The target is CLIP-associating protein 1-like from Hyalella azteca, possibly a single domain of it: MEEFIPLMLTTDTRKKITIGCDLLKYISDPANSIECDDIGRVIDGIVPWMQNSNFKVSTQGLEVMCALVERMKEDFRPYLSGVLPPTIDRLGV

The starting binder is a nanobody, numbered sequentially along its chain: DVQLVESGGGLVQPGGSLRLSCAASESIASIVRLAWYRQGPGEQRELVAVILESGDTGYADSVKGRFTISRDNAKNMVYLLMSNLRPEDTAVYYCNRNRGAPWGQGTQVTVSS

Predicted complex (target, then binder):
Amino acid sequence: MEEFIPLMLTTDTRKKITIGCDLLKYISDPANSIECDDIGRVIDGIVPWMQNSNFKVSTQGLEVMCALVERMKEDFRPYLSGVLPPTIDRLGV
Amino acid sequence: DVQLVESGGGLVQPGGSLRLSCAASESIASIVRLAWYRQGPGEQRELVAVILESGDTGYADSVKGRFTISRDNAKNMVYLLMSNLRPEDTAVYYCNRNRGAPWGQGTQVTVSS
Repeated sequence: MEEFIPLMLTTDTRKKITIGCDLLKYISDPANSIECDDIGRVIDGIVPWMQNSNFKVSTQGLEVMCALVERMKEDFRPYLSGVLPPTIDRLGV
Repeated sequence: DVQLVESGGGLVQPGGSLRLSCAASESIASIVRLAWYRQGPGEQRELVAVILESGDTGYADSVKGRFTISRDNAKNMVYLLMSNLRPEDTAVYYCNRNRGAPWGQGTQVTVSS
């Protein structure tokens, strides 16, 4: 999963959408490993995506985060405090 | 199960260039992510570059601006073009579709004068 961190640094809105689509496709396939030395860095990289002013990008970020929660289940619990405030703010938009 | 076979390694002088190849046993057109990793002597395996199905690319900071990953879906090939090579680029290079997949034998790159 750490290989996606460099991809998440893009400032190009069109690339954010295409990268987000492929990231969602990757996480959503149970045949793909989500193993990562520090999954917290990946989660932290998605948070700004959820906060993007572009609705397509922020919706993609939320979908990606939800897919990751589904894969990690209880292992996601330590990261909830960093994710819940941005997620709640996006739902209010 | 897609098998990936690395090739194109060798001995090169500092400042030189080399292109690594990764041949797939099946179509790569629908493979979401393909990446190059490397492992130097006594080091852990580290990410070098990644390419997505969309064509979007990412690089480790240590190789950014010097290395270029590409994919040729028609030939079922992934490439790593390495330029301005340094002794610290000496490693076994691996291509991979996900971290859970078996690693290939890799291809040795040695940068030495």

All structures and binding outcomes here are predictions, with no measured affinities behind them.

Problem: With the starting nanobody as the template, what does R33N/D56Y do?

Solution: The mutant is predicted to bind far worse and cannot be placed reliably on the target. In the template, CDR1 residue R33 forms a salt bridge with target E3, while D56 in CDR2 hydrogen-bonds to target T18. Asparagine cannot form that bridge, and tyrosine may be too bulky.

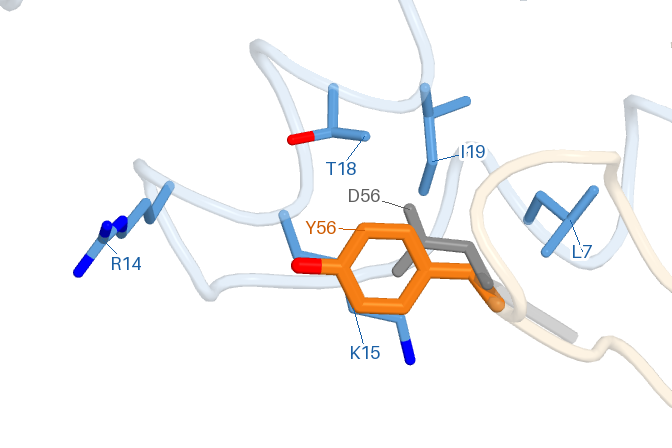
D56Y beside target K15, T18 and I19, with the old side chain gray, the new one orange and target residues blue. In every panel, a dashed line is a polar contact in that particular model; the text follows the consensus of the predictions, so the two can differ.

Problem: What if R33N is paired differently, as R33N/E53K?

Solution: The predicted effect is strongly negative, again without a dependable pose. The short, polar asparagine probably cannot cover target F4 and Y26 as arginine's long stem does. Reversing the charge at CDR2 position 53 also forfeits a salt bridge to target K25.

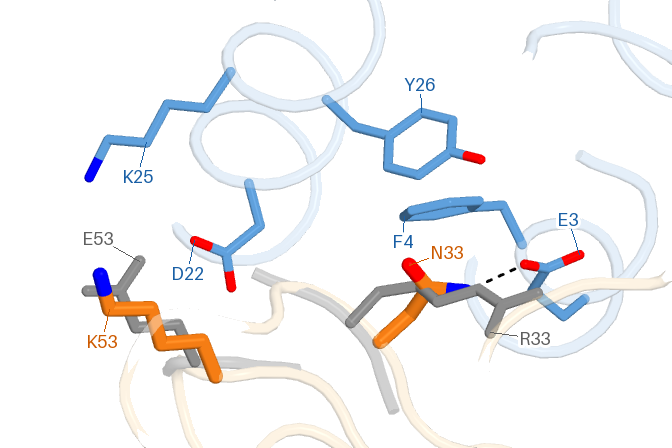
R33N/E53K with target E3, F4, D22, K25 and Y26.

Problem: How does L52G/T57S in CDR2 fare?

Solution: It comes out far behind in the prediction, with no trustworthy binding mode. Binder L52 nestles among target F4, L7, I19 and D22, whereas T57 only grazes L7. Emptying this largely hydrophobic site is the likelier cause.

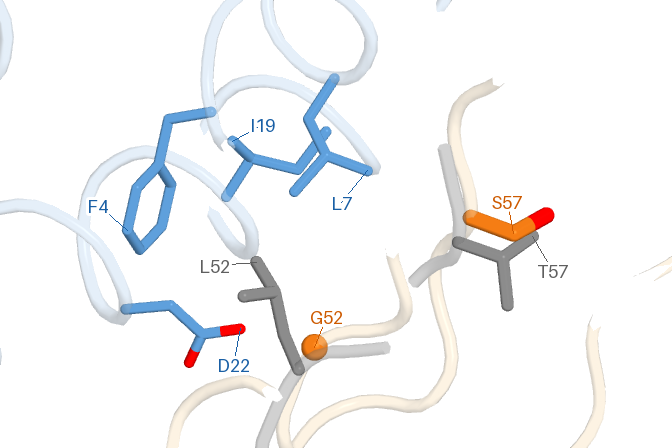
L52G/T57S near target F4, L7, I19 and D22.

Problem: What follows from S54T/G100E?

Solution: This mutant is a poorer predicted binder. In CDR2, threonine keeps the backbone hydrogen bond to target D22 and reaches T18, but loses serine's other hydrogen bond to D22. In CDR3, E100 meets target S33 yet brings its negative charge near E35. Binder N98 also leaves target Y26.

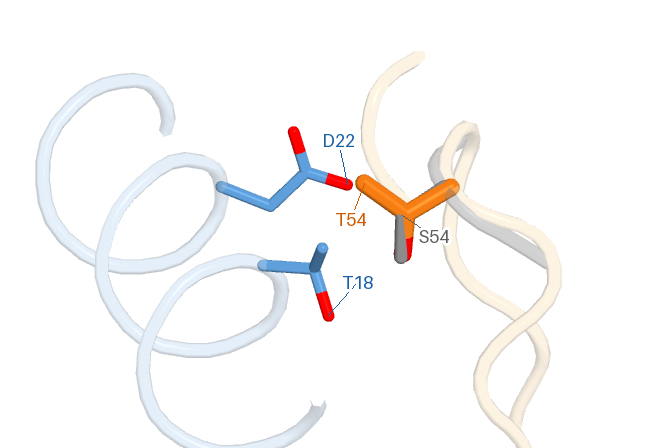
S54T next to target T18 and D22.

Problem: How does R33L/E53K compare with the template?

Solution: It is predicted to bind better and becomes the new template. Leucine gives up the salt bridge but still lies against target E3, F4 and Y26, and binder framework residue Y37 now hydrogen-bonds to E3. Framework L47 gains contact with target P6. K53 loses the bridge to target K25 and only brushes D22, but no longer sets a like charge beside it.

R33N/E53K differs only at position 33, which suggests that a sizeable nonpolar surface suits the aromatic patch there. How much K53 adds is unresolved.

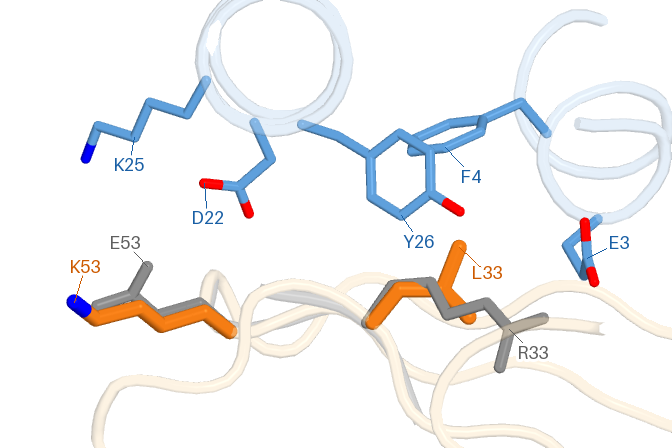
R33L/E53K among target E3, F4, D22, K25 and Y26.

Problem: What does L33R/R99A do to this new template?

Solution: The predicted effect is negative. R33 regains its salt bridge to target E3, but binder Y37 loses its hold on that residue. In CDR3, alanine cannot reproduce R99's salt bridges to target E2 and D37, leaving those acids without their positive partner.

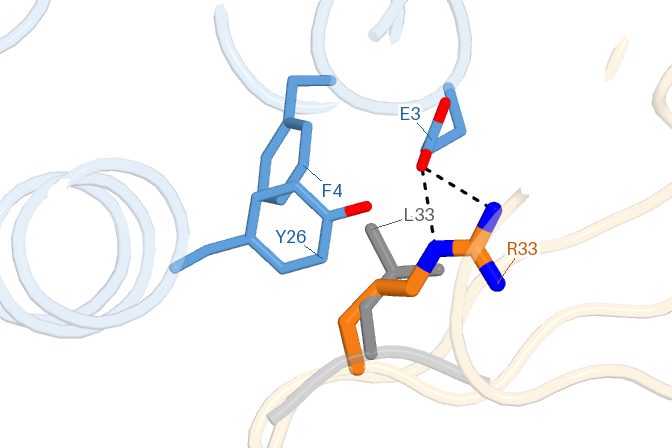
L33R facing target E3, F4 and Y26.

Problem: What happens when both side chains grow in L52F/D56E?

Solution: The mutant is a much poorer predicted binder, and its placement is uncertain. Phenylalanine is hydrophobic but may not fit leucine's space between target F4, L7 and I19. Glutamate keeps the charge of binder D56, yet could overshoot the hydrogen bond to target T18.

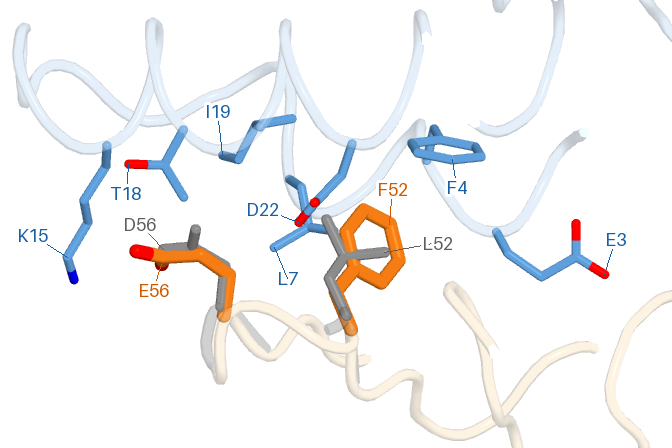
L52F/D56E with target F4, L7, T18, I19 and D22.

Problem: How does L52M/G100I perform?

Solution: It is predicted to bind much worse. Methionine retains target F4, L7 and D22 but misses I19, perhaps because it lacks leucine's branch. I100 settles against target N32 and S33, which glycine hardly engages, while binder R99 loses its salt bridge to target D37.

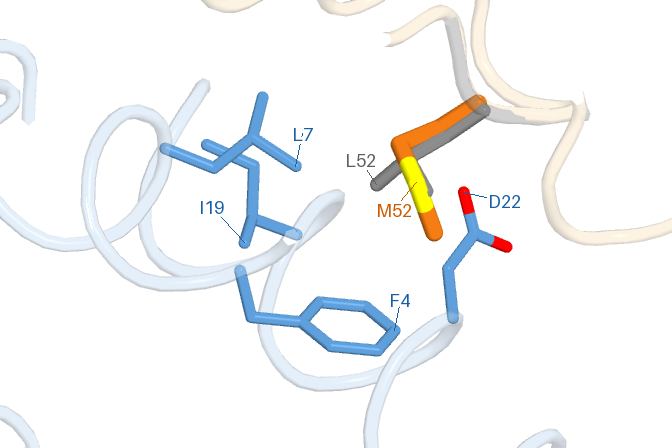
L52M beside target F4, L7, I19 and D22.

Problem: What is the effect of adding arginines through L33R/N98R?

Solution: The mutant falls well behind in the prediction. R33 restores the salt bridge to target E3, and R98 in CDR3 stays against target Y26 while hydrogen-bonding to the target backbone at A31. Binder Y37 no longer rests against E3 and gains a hydrogen bond to target E2. These contacts do not explain so large a drop.

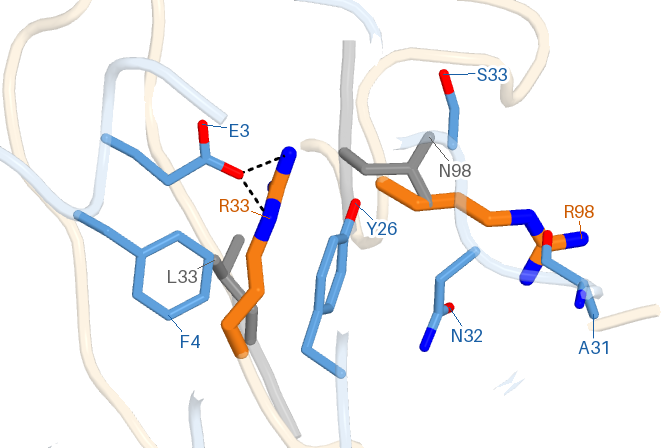
L33R/N98R near target E3, F4, Y26 and A31.

Problem: What comes of shrinking side chains with L33A/D56S?

Solution: The predicted effect is strongly negative. Alanine reaches only target F4, abandoning E3 and Y26, and serine stays by target I19 without the hydrogen bond to T18. Position 33 plausibly needs more bulk, though the replacements are not separated here.

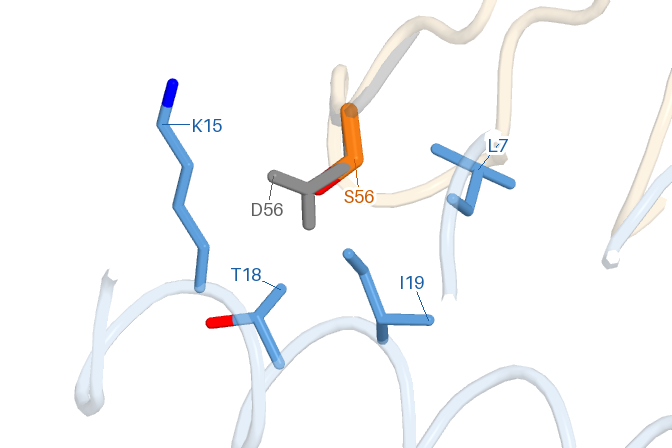
D56S near target T18 and I19.

Problem: How does V32D/S54T fare?

Solution: It is a far poorer predicted binder. V32 in CDR1 leans on target D22, an unwelcoming neighbor for another acid, and aspartate only skims target K25, Y26 and N32. T54 touches target T18 and hydrogen-bonds to D22 but loses the backbone bond. CDR2 also seems to loosen, as binder L52 and D56 leave target I19 and D56 loses T18.

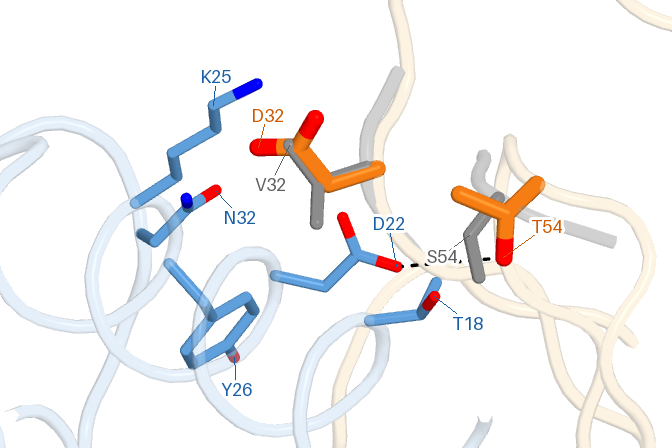
V32D/S54T with target T18, D22, K25, Y26 and N32.

Problem: What does V32W/N98S do?

Solution: The mutant is predicted to bind far worse, and no convincing pose emerges. Tryptophan may be too large for valine's spot beside target D22, while serine may give up N98's contact with target Y26. Without a reliable structure, both explanations are tentative.

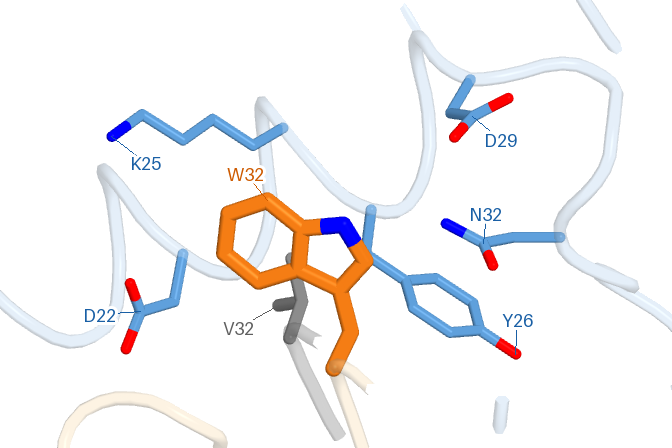
V32W near target D22, K25 and Y26.

Problem: What about the conservative pair L52M/R99K?

Solution: It comes out far behind in the prediction. K99 preserves the salt bridges to target E2 and D37 and adds a backbone hydrogen bond to E3. Methionine at 52 once more loses target I19, making it the likelier culprit.

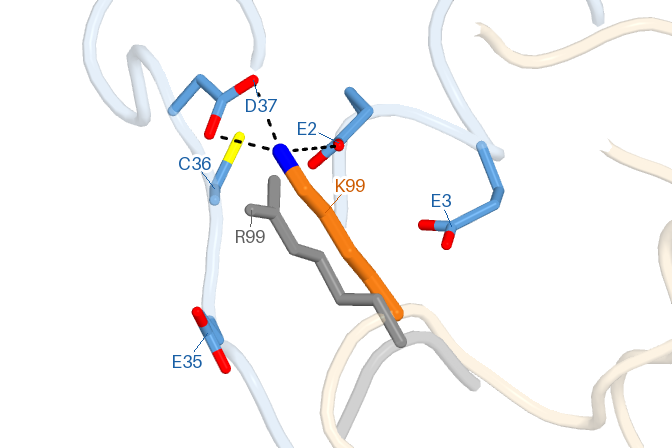
R99K facing target E2, E3 and D37.

Problem: How does T57I/N98G compare?

Solution: The mutant comes out ahead in the prediction and takes over as the template. Isoleucine, like threonine, only grazes target L7. Glycine trades asparagine's contact with target Y26 for a faint touch on E3 and Y26, so the replaced residues' own contacts do not explain the gain.

Glycine may let CDR3 settle differently, since neighboring R99 now also meets target E35 and makes a backbone hydrogen bond to E3. Neither replacement can be credited alone.

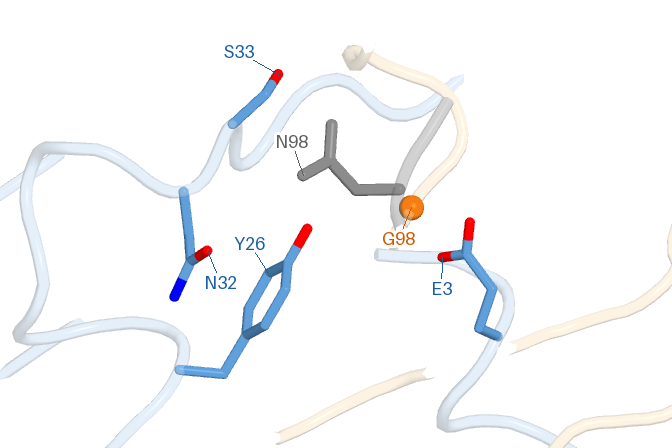
N98G near target E3 and Y26.

Problem: What does V50W/L52M do to the updated template?

Solution: The predicted effect is severely negative, leaving no credible pose. V50 in CDR2 already lies against target E3 and L7, so tryptophan probably crowds the interface. Methionine at 52, which misses target I19 in earlier mutants, may add to the damage.

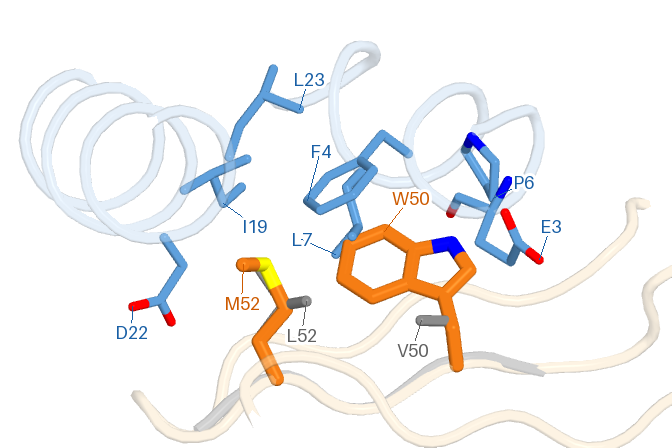
V50W/L52M, laid onto the template's pose, near target E3, F4, L7 and I19.

Problem: What follows from L52T/R99H?

Solution: This mutant is predicted to bind worse. Threonine hydrogen-bonds to target D22 but leaves the hydrophobic F4, L7 and I19, and binder D56 now sits near D22's like charge. Histidine, shorter than arginine and mostly neutral, keeps contact with target E2 and the backbone bond to E3, but loses E35 and the salt bridges.

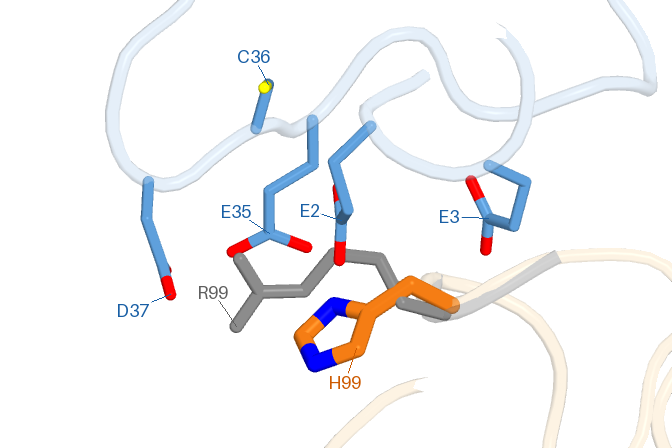
R99H beside target E2, E3, E35 and D37.

Problem: How does L33V/D56S perform?

Solution: It is a poorer predicted binder. Valine still reaches target E3, F4 and Y26, though with less nonpolar surface than leucine. Serine loses the hydrogen bond to target T18 and most of its contact with I19. Binder V32 gains target Y26, while R99 slips off target E35.

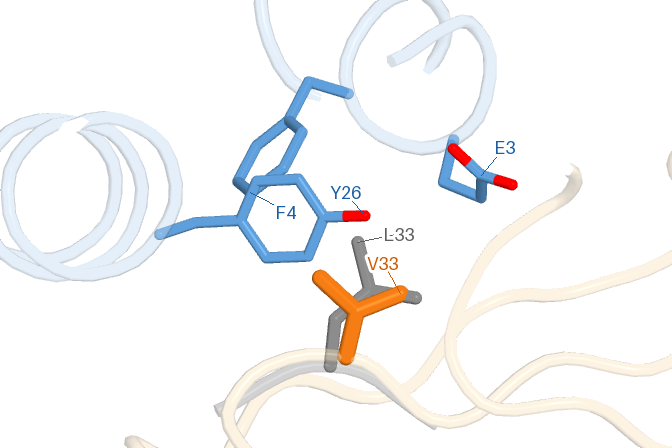
L33V with target E3, F4 and Y26.

Problem: What is the result of L52Q/S54W?

Solution: The mutant lands far behind in the prediction and has no reliable pose. Glutamine would put a polar amide among target F4, L7 and I19. Tryptophan replaces the small hydroxyl that suits target D22 with a ring system that may not fit.

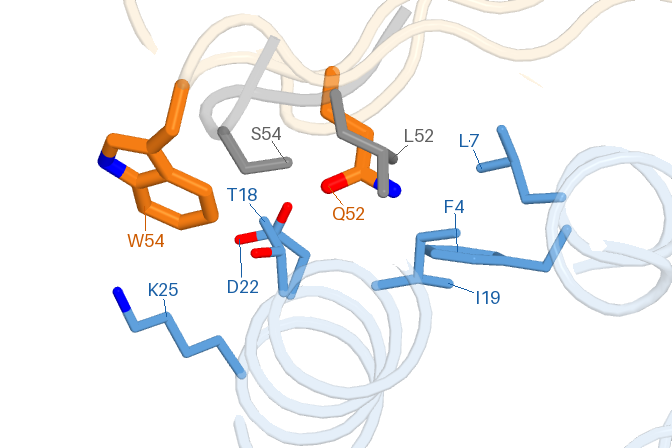
L52Q/S54W near target F4, L7, I19 and D22.

Problem: How does D56S/G58A in CDR2 fare?

Solution: Predicted binding is essentially unchanged, and the template stays. Serine loses the hydrogen bond to target T18 but keeps I19, while alanine's methyl rests on target P6 and L7, which glycine only skims. Binder V32 gains target Y26, R97 hydrogen-bonds to target N32, and L47 leaves P6.

Gains and losses may cancel. Since D56S is tolerated here, the smaller residues at 33 look more responsible for the earlier D56S mutants' decline, although the partner replacements differ.

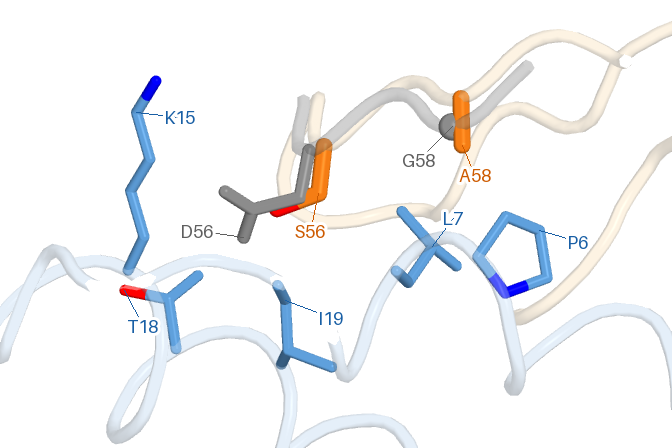
D56S/G58A beside target P6, L7, T18 and I19.

The best design overall carries R33L/E53K/T57I/N98G. It is predicted to bind far better than the starting nanobody, with moderate confidence in its modelled interface.

Its sequence is: DVQLVESGGGLVQPGGSLRLSCAASESIASIVLLAWYRQGPGEQRELVAVILKSGDIGYADSVKGRFTISRDNAKNMVYLLMSNLRPEDTAVYYCNRGRGAPWGQGTQVTVSS

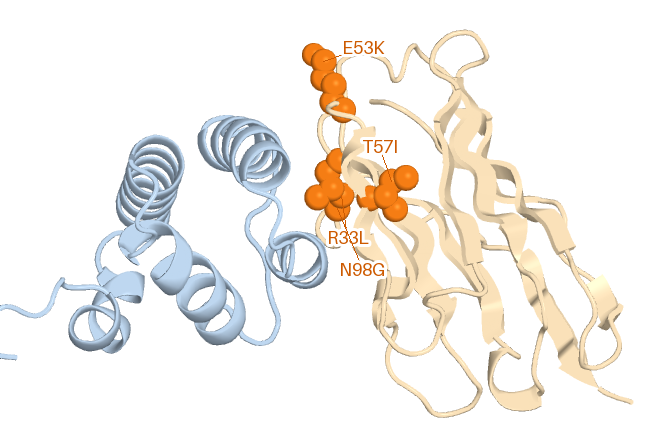
The final complex, with the target pale blue, the binder pale orange and side chains that differ from the start as orange spheres.

Problem: What does this target want from a binder?

Solution: The predictions favor medium-sized aliphatic side chains on its hydrophobic helical surface: binder L52 against target F4, L7 and I19, L33 against F4 and Y26, and V50 against L7. Every mutant that replaces L52 falls behind, although each also carries a second replacement.

Around that core, they favor small hydrogen-bonding residues, with binder S54 at target D22 and the more negotiable D56 at target T18. Framework Y37 holds target E3, and a long, positive side chain at 99 pairs with target E2 and D37. K53, I57 and G98 belong to the best design but make little direct contact.

The predictions argue against tryptophan at binder positions 32, 50 and 54, acids at 32 and 100, small residues at 33 and loss of the charge at 99. An extra salt bridge or hydrogen bond does not ensure better predicted binding, and the favored designs are those that keep the hydrophobic patch well covered.